Editing a nanobody against a bacterial nucleotidyltransferase

The target is a bacterial nucleotidyltransferase: MNRERIKEIYLDYKKALERLKAALNEDTAKGSIIVDGTIQRFEFCFELAWKLAKALLSFGGIEAGTPRMVVKEAHQANLIKDGQGWIDMLEDRNKTSHIYDEKQALRIYKKIKGSHFKLLSNFCKAVDTDAL

The starting nanobody, numbered sequentially rather than by an antibody scheme, is: QVQLVESGGALVQPGGSLRLSCAASGRTDGIAAIRWYRQAPGKEREWVAYIRFRGGITLYEDSVKGRFTISRDDARNTVYLQMNSLKPEDTAVYYCAAVYFGGDRFALYWGQGTQVTVSS

Co-folded model of the target and the binder:
């Protein structure tokens, strides 16, 4: 993975985070569309986050092919501190494919707002692409 | 902060050998890998080889396989690049870079470079 490719993933990730943040600032009392839209934006952020982590691990000589392996290797290699928080986030990401229940959607939304967004935002801040 | 200092660059004849050193100091605990790059005049910096600190796994760019060997001396915080069977095409400034993972931190630290010139 070359440095130019890593920078491209990072820039997409940063934009996706801005969109997720905007959705999290909306009032959910306006309707279920705010919750659904936030979850969709979270799915996209998580996809870019684990691909970015995969690329950074590869730059450090560590290959991992699945989101679960990437999270494990990133924690073991000290790329991320909160391995359990990232595993919890992966589990919630996997649940988003099977949401047919308004209560379940709201539960995931609350986890995104209360926990997951901070992990994703911290990871974005952790990467100094100008050094790449 | 991590500081890297390359040394060992010199003028050598084709077919000769050199050993480059990359000495690391500072917060070296977070170094995951050392990568070697080179930059010939008028060209972009290109990757040459790396060593992953965990497990000592190495990988080489195709044009240097079998001629270059990367190794590490943990006690001295130093990585070496042994360059054999040198060719004029190997002429470049050689840089080492440390891939740093610091717990929600990724950074890349560069040395200042060492000149290798292969010429008769």
């Amino acid at each position: 993975m070359n440095r130019e490719r890593i920078k491209e993933i990072y820039l997409d990730y940063k934009k996706a985070l801005e969109r997720l943040k905007a959705a999290l600032n909306e009032d959910t009392a306006k309707g279920s569309i705010i919750v659904d839209g936030t979850i969709q934006r979270f799915e996209f952020c998580f996809e870019l986050a684990w691909k970015l982590a995969k690329a950074l691990l590869s730059f450090g000589g560590i290959e991992a092919g699945t989101p679960r392996m990437v999270v494990k290797e990133a924690h073991q290699a000290n790329l991320i501190k909160d391995g359990q928080g990232w595993i919890d986030m992966l589990e919630d990401r996997n649940k988003t494919s099977h949401i047919y229940d308004e209560k379940q959607a709201l539960r995931i939304y609350k986890k995104i707002k209360g926990s997951h967004f901070k992990l994703l935002s911290n990871f974005c801040k952790a990467v100094d692409t100008d050094a790449l | 902060q991590v500081q890297l200092v390359e040394s060992g660059g010199a003028l050598v004849q084709p077919g000769g050998s050199l050993r480059l050193s990359c000495a690391a100091s500072g917060r070296t605990d977070g170094i995951a890998a050392i990568r070697w790059y080179r930059q010939a005049p008028g060209k972009e910096r290109e990757w040459v080889a790396y060593i992953r600190f965990r497990g000592g796994i190495t990988l080489y760019e195709d044009s240097v396989k079998g001629r270059f060997t990367i190794s590490r001396d943990d006690a001295r915080n130093t990585v070496y690049l042994q360059m054999n069977s040198l060719k004029p095409e190997d002429t470049a400034v050689y840089y080492c870079a440390a891939v740093y993972f610091g717990g929600d931190r990724f950074a890349l630290y560069w040395g200042q470079g060492t000149q290798v010139t292969v010429s008769s």

All the structures and outcomes here are computed predictions, and none has been measured.

1. We begin with Arg35→Lys in the binder's CDR1. The arginine rests against target Phe59 and hydrogen-bonds to its backbone. Binding to the target under this edit is predicted to be severely impaired. Lysine keeps the hydrogen bond but loses the packing, and binder Val99, Phe101 and Asp104 each give up a contact. Positive charge alone seems insufficient, perhaps because lysine lacks arginine's flat guanidinium group.

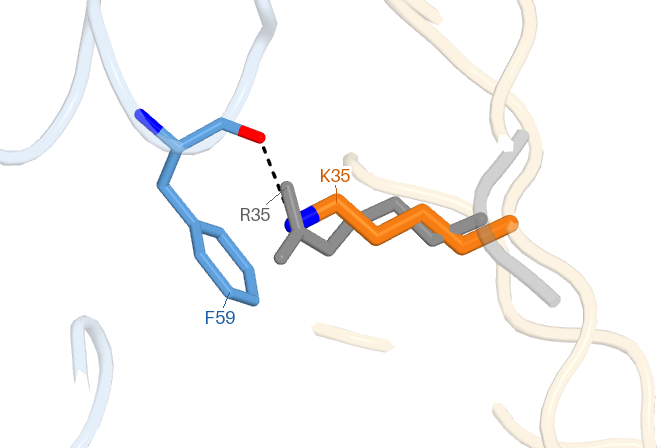
Arg35→Lys beside target Phe59, with the old side chain in gray, the new one in orange and the target in blue. Each close-up shows one of several predicted models, with close polar atoms joined by dashes; a bond that most other predictions lack is treated as absent in the text.

2. Arg35→Glu puts an acid at that same contact with target Phe59. Following this edit, the modelled complex shows greatly impaired binding. The variant has no reliable placement on the target. Glutamate is shorter and cannot donate a hydrogen bond to a backbone carbonyl, so it probably does neither of arginine's jobs.

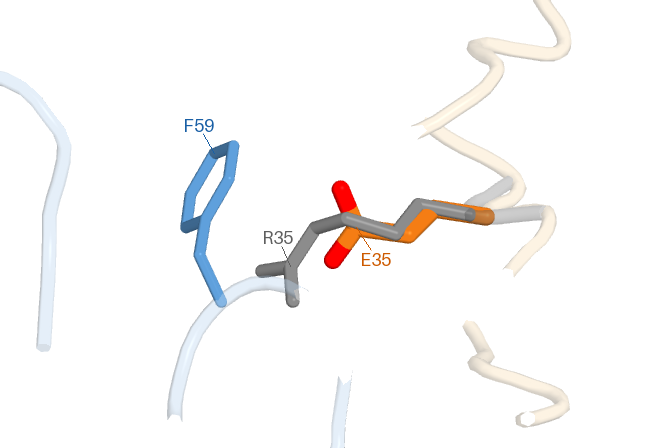
Arg35→Glu near target Phe59, with the variant overlaid on the parent's pose.

3. Gly56→Asn changes a CDR2 residue with no lasting target contact. The predicted affinity trails that of the parent sequence by a wide margin. Asparagine makes no lasting contact either, but its neighbors change. Binder Tyr50 gains contacts with target Gly60, while binder Arg52 stops packing against target Gly61 and binder Arg54 loses its salt bridge to target Glu73. Glycine may allow a loop shape that positions both arginines.

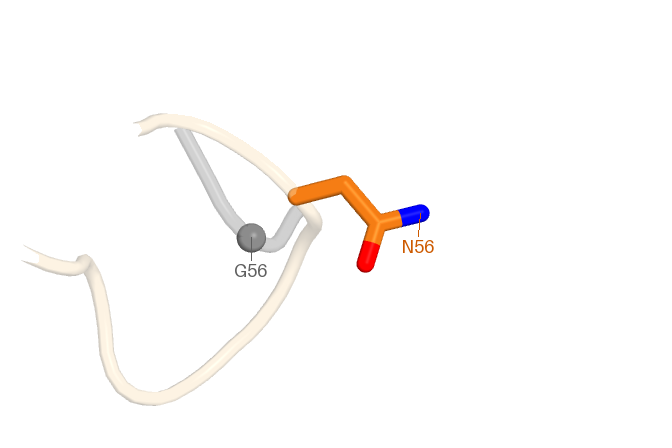
Gly56→Asn, with no target residue near enough to draw.

4. Next come Asp29→Ser in CDR1, and Asp104→Gly and Ala107→Lys in CDR3. Only Asp104 steadily touches the target, bonding to the backbones of Leu79 and Lys81 and leaning on the latter. This variant should, by prediction, bind more tightly than the parent sequence, and it becomes the new parent. Binder Gly104 takes over from Gly103 in making a backbone hydrogen bond to target Asn78. Binder Lys107 grazes target Asp128, and Ser29 stays clear. Binder Phe101 and Trp110 gain packing with target Gly60 and Ala131, respectively. A more pliable loop and complementary charge may help, though no single edit can take the credit.

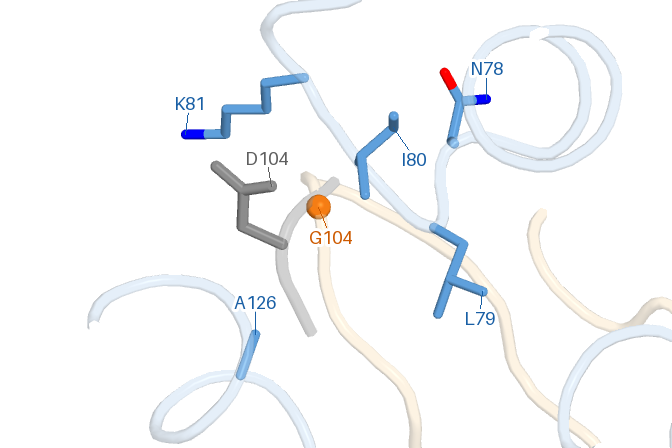
Asp104→Gly with target Asn78, Leu79, Ile80, Lys81 and Ala126.

5. Now we combine Arg35→His, at the contact with target Phe59, with Gly102→Arg and Phe106→Arg in CDR3. Gly102 pairs backbones with target Asn78. Phe106 nestles among target Leu56, Phe59, Val127 and Leu132, and makes backbone bonds to Ala126 and Asp128. If I had to sum up the prediction, it'd be much worse. No dependable pose emerges. Placing a charge in Phe106's hydrophobic surroundings is a plausible cause, but three contact sites change at once.

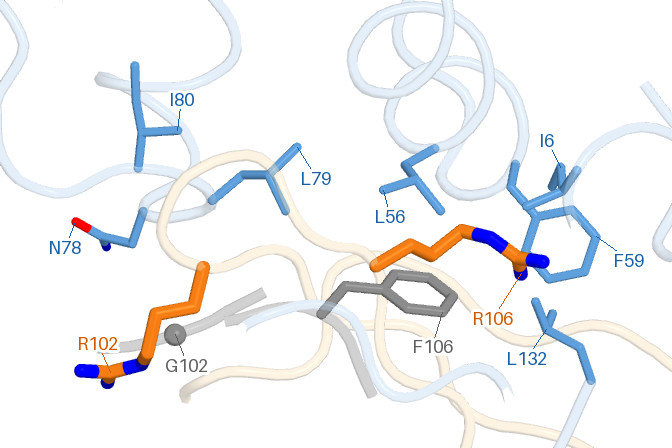
Phe106→Arg and Gly102→Arg overlaid on the parent's pose, with target residues including Leu56, Phe59, Asn78 and Leu132.

6. This variant carries Ile34→Met in CDR1, Gly55→Asp in CDR2 and Lys107→Ala in CDR3. The first two positions lack steady contacts, and Lys107 brushes target Asp128. Following these edits, the binder is expected to bind far more weakly. Ala107 only skims target Asp128 and Ala131, and the other new residues stay clear. Binder Leu108 loses target Leu132, and binder Trp110 loses target Ala131. Removing the lysine may loosen the hold on the target's C-terminal end, although the other edits could act indirectly.

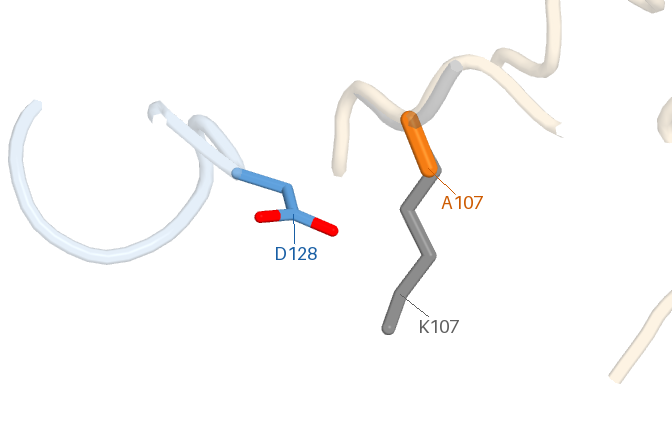
Lys107→Ala beside target Asp128.

7. Phe106→Tyr adds a hydroxyl to the binder ring lying among target Leu56, Phe59, Val127 and Leu132. Computed binding under this edit is sharply impaired. Tyrosine keeps both backbone bonds but trades target Leu132 for Ala131. Binder Leu108 also loses Leu132 and picks up target Arg3, while binder Trp110 loses Arg3 and its hydrogen bond to Ala131. The pocket seems to accommodate the polar tip poorly, disturbing the packing nearby.

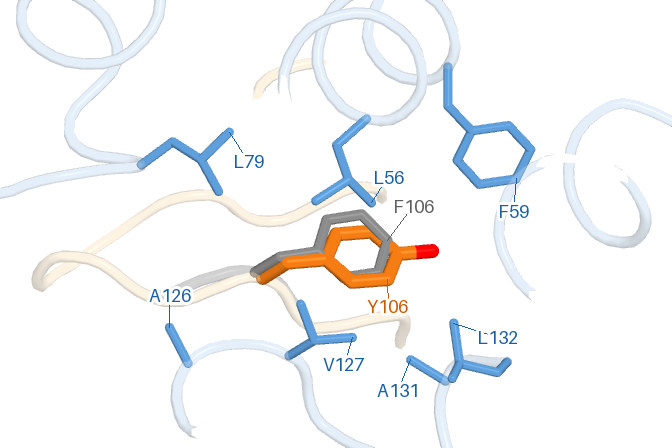
Phe106→Tyr among target residues including Leu56, Phe59, Val127, Ala131 and Leu132.

8. Here Arg35→Lys and Phe106→Tyr, both at contacts with target Phe59, join Gly103→Ala in CDR3. Gly103 lightly touches target Asn78 and Lys81. Following these edits, the complex shows heavily impaired binding in the prediction. Its geometry is too uncertain to assign contacts. The lysine and tyrosine each did harm alone and could account for this, so we learn little about the alanine.

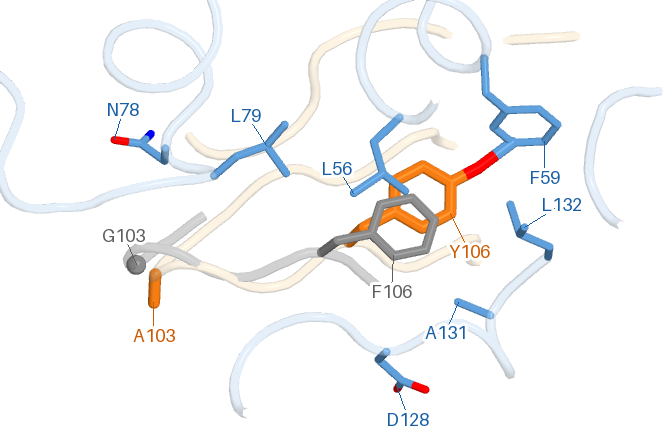
Phe106→Tyr and Gly103→Ala with target residues including Leu56, Phe59, Asn78 and Leu132.

9. Gly104→Arg, Phe106→Ile and Leu108→Ile all fall in CDR3. Gly104 bonds to target Asn78, Phe106 occupies the hydrophobic pocket, and Leu108 lies against target Phe59, Ala131 and Leu132. The modelled affinity falls far short of the parent's. The binder cannot be placed with confidence. Isoleucine is hydrophobic but branches near the backbone, so it may fit badly, and losing glycine may restrict the loop.

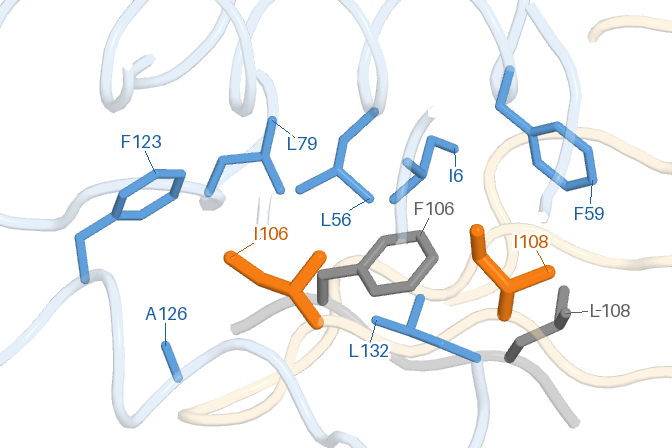
Phe106→Ile and Leu108→Ile with target residues including Leu56, Phe59, Phe123 and Leu132.

10. We now take Arg35→Lys, Tyr50→Met and Phe106→Ile together. Tyr50, in CDR2, covers target Gly61, while the other two meet target Phe59. This variant is expected to bind much less tightly than the parent sequence. There is no trustworthy pose to inspect. The lysine could be reason enough, and removing two aromatic faces may add to the loss.

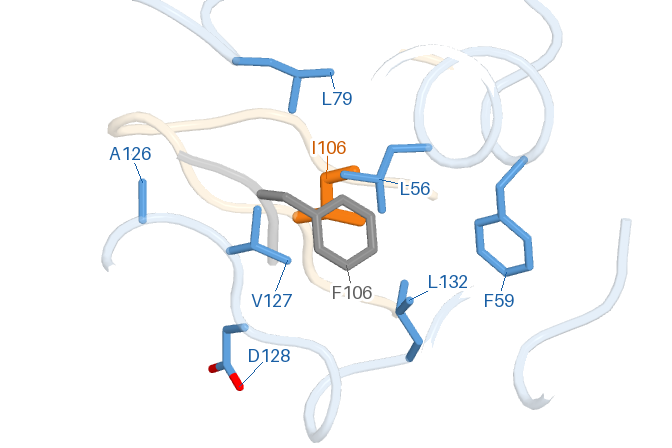
Phe106→Ile among target residues including Leu56, Phe59, Val127 and Leu132.

11. Phe106→Val, on its own, replaces the binder ring that touches target Leu56, Phe59, Val127 and Leu132. In two words, predicted binding is far worse. No clear binding arrangement is found. Valine is probably too short to span these residues. Taken with the tyrosine result, this suggests that the pocket needs both bulk and a nonpolar tip.

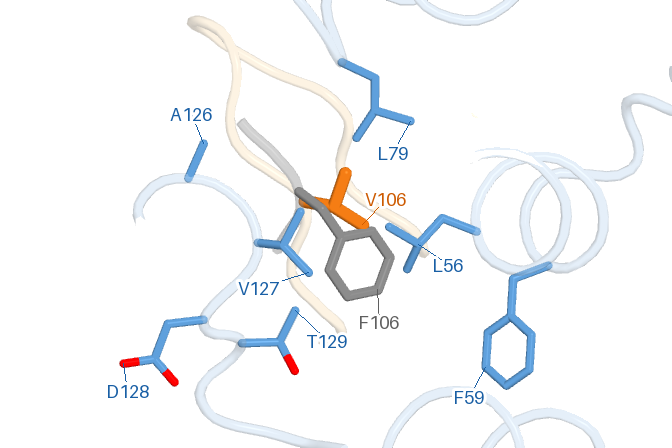
Phe106→Val with target residues including Leu56, Phe59, Leu79 and Val127.

12. Ala32→Tyr and Arg35→Trp in CDR1 accompany Arg105→Met in CDR3. Ala32 just reaches target Gly60, Arg35 holds target Phe59, and Arg105 skims target Asn78, Leu79 and Ala126. Following these edits, the binder is predicted to bind much more weakly. Tyr32 now meets target Ile62 and Ala77, Trp35 keeps both Phe59 interactions and adds target Met1, and Met105 rests on target Ala126. Binder Tyr50 gains a hydrogen bond to target Gly60, but binder Ala33 and Val99 lose their packing there. The contacts don't readily explain so large a drop, though bulky rings might spoil the close fit.

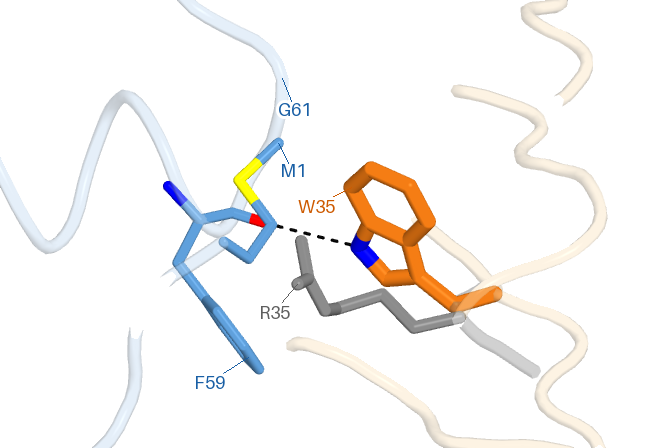
Arg35→Trp with target Met1, Phe59 and Gly61.

13. Tyr100→Trp enlarges a CDR3 residue that has no persistent target contact. Binding under this edit is predicted to improve, and it joins the parent sequence. Tryptophan makes no persistent contact either, and packing is lost between binder Phe101 and target Gly60, and between binder Trp110 and target Ala131. The contacts don't explain the gain. Perhaps the larger ring supports the loop internally.

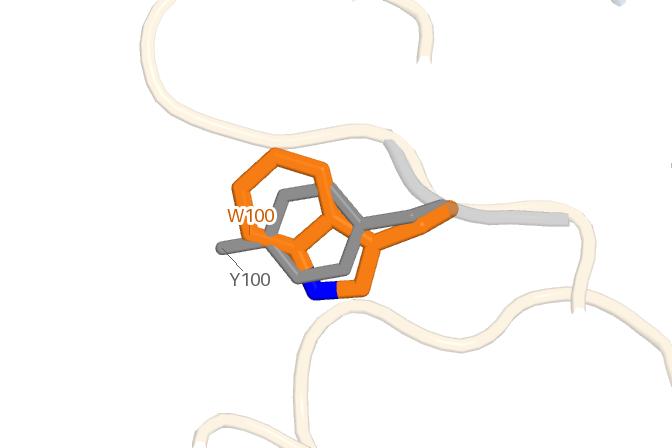
Tyr100→Trp, with no target residue within drawing range.

14. Phe101→Pro, Arg105→Thr and Leu108→Val again change CDR3. Phe101 sits among target Leu56, Leu57, Ala77 and Leu79. Arg105 rests on target Ala126, and Leu108 on target Phe59, Ala131 and Leu132. Following these edits, the computed complex shows badly impaired binding. Its pose is unresolved. Smaller side chains probably leave two hydrophobic patches underfilled, and proline may distort the loop, but we cannot separate these effects.

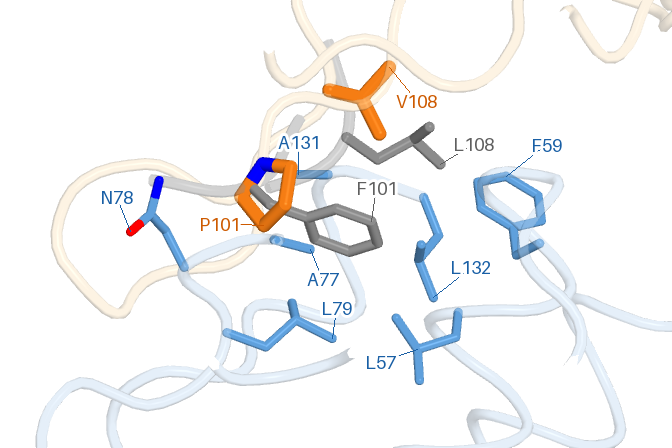
Phe101→Pro and Leu108→Val with target residues including Leu57, Phe59, Leu79 and Leu132.

15. Arg52→Leu in CDR2 comes with Phe101→Ile and Gly102→Gln in CDR3. Arg52 touches target Gly61 and bonds to its backbone, Phe101 covers the leucine-rich patch, and Gly102 bonds to target Asn78. The expected affinity lags far behind that of the parent sequence. No convincing pose appears. Leucine cannot make arginine's side-chain hydrogen bond, isoleucine lacks the ring's surface, and glutamine may strain the turn, so any of them could contribute.

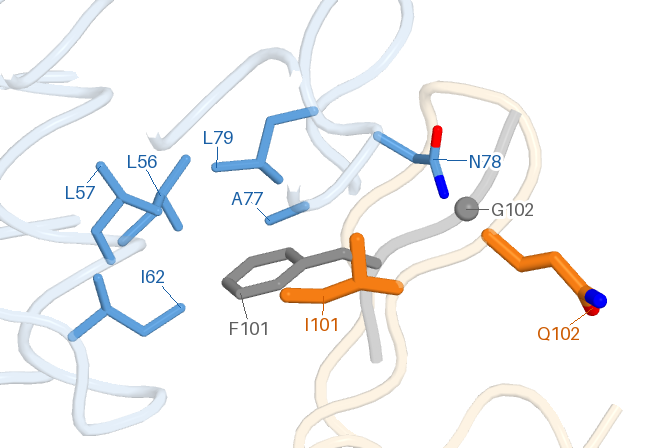
Phe101→Ile and Gly102→Gln with target residues including Leu56, Leu57, Ala77, Asn78 and Leu79.

16. Gly55→Asp, Ile57→Arg and Thr58→Gly alter CDR2 residues without stable target contacts. This variant should bind more tightly than the parent sequence, according to the prediction, and all three edits are kept. The new residues make no stable contacts themselves. Binder Ala32 settles on target Gly60 and binder Arg54 on target Ile62, while binder Arg52 loses its hydrogen bond to target Gly61. The benefit probably comes through loop shape. Gly55→Asp also appeared in variant 6, so it is evidently tolerable in at least some company.

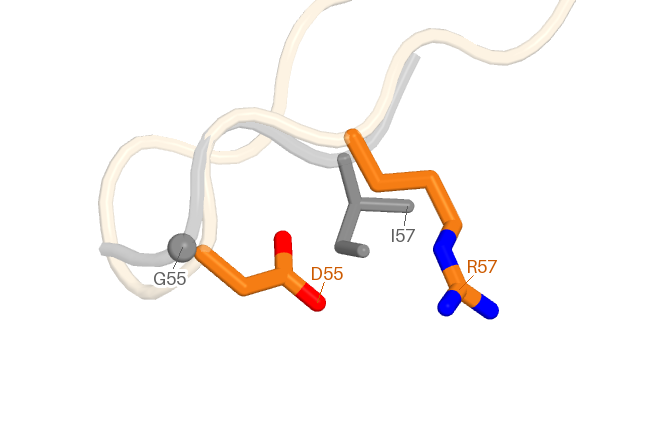
Gly55→Asp and Ile57→Arg, with no target residue close enough to show.

Variant 16 is the best design overall, with predicted binding far better than the start. It carries Asp29→Ser, Gly55→Asp, Ile57→Arg, Thr58→Gly, Tyr100→Trp, Asp104→Gly and Ala107→Lys.

Its sequence is: QVQLVESGGALVQPGGSLRLSCAASGRTSGIAAIRWYRQAPGKEREWVAYIRFRDGRGLYEDSVKGRFTISRDDARNTVYLQMNSLKPEDTAVYYCAAVWFGGGRFKLYWGQGTQVTVSS

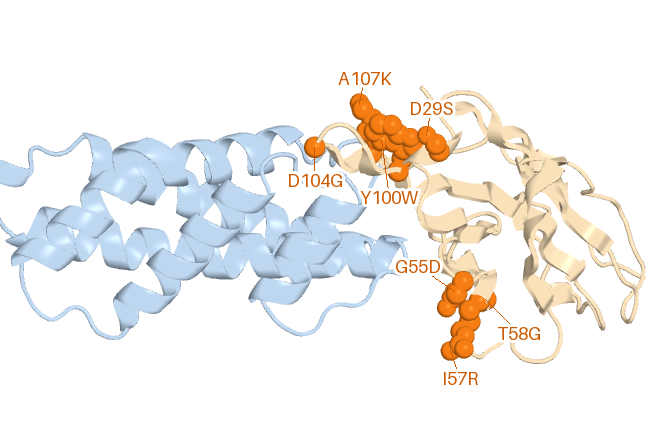
The whole final complex, with the target in pale blue, the binder in pale orange and side chains that differ from the start as orange spheres.

So what does this target want? The predictions most clearly favor two binder residues that meet target Phe59. Position 35 suits arginine, which offers both packing and a hydrogen bond, and position 106 suits phenylalanine, which fills the hydrophobic pocket. Binder Phe101 and Leu108 extend that nonpolar surface, while Gly102 and Gly104 bring the backbone up to target Asn78, although the evidence for these four comes from combined edits.

Around this core, the favored design lays binder Ala32, Ala33 and Val99 against target Gly60, and binder Tyr50 and Arg52 against target Gly61. The binder's positive Arg54 and Lys107 pair with target Glu73 and Asp128, respectively, and framework Tyr37 and Trp110 meet target Arg3. Binder positions without direct contacts matter too, with glycine preferred to asparagine at 56 and tryptophan to tyrosine at 100. The predictions argue against lysine or glutamate at 35, against shrinking Phe106 or giving it a hydroxyl, and, more tentatively, against trimming the other hydrophobic contacts of CDR3 or crowding CDR1 with large rings.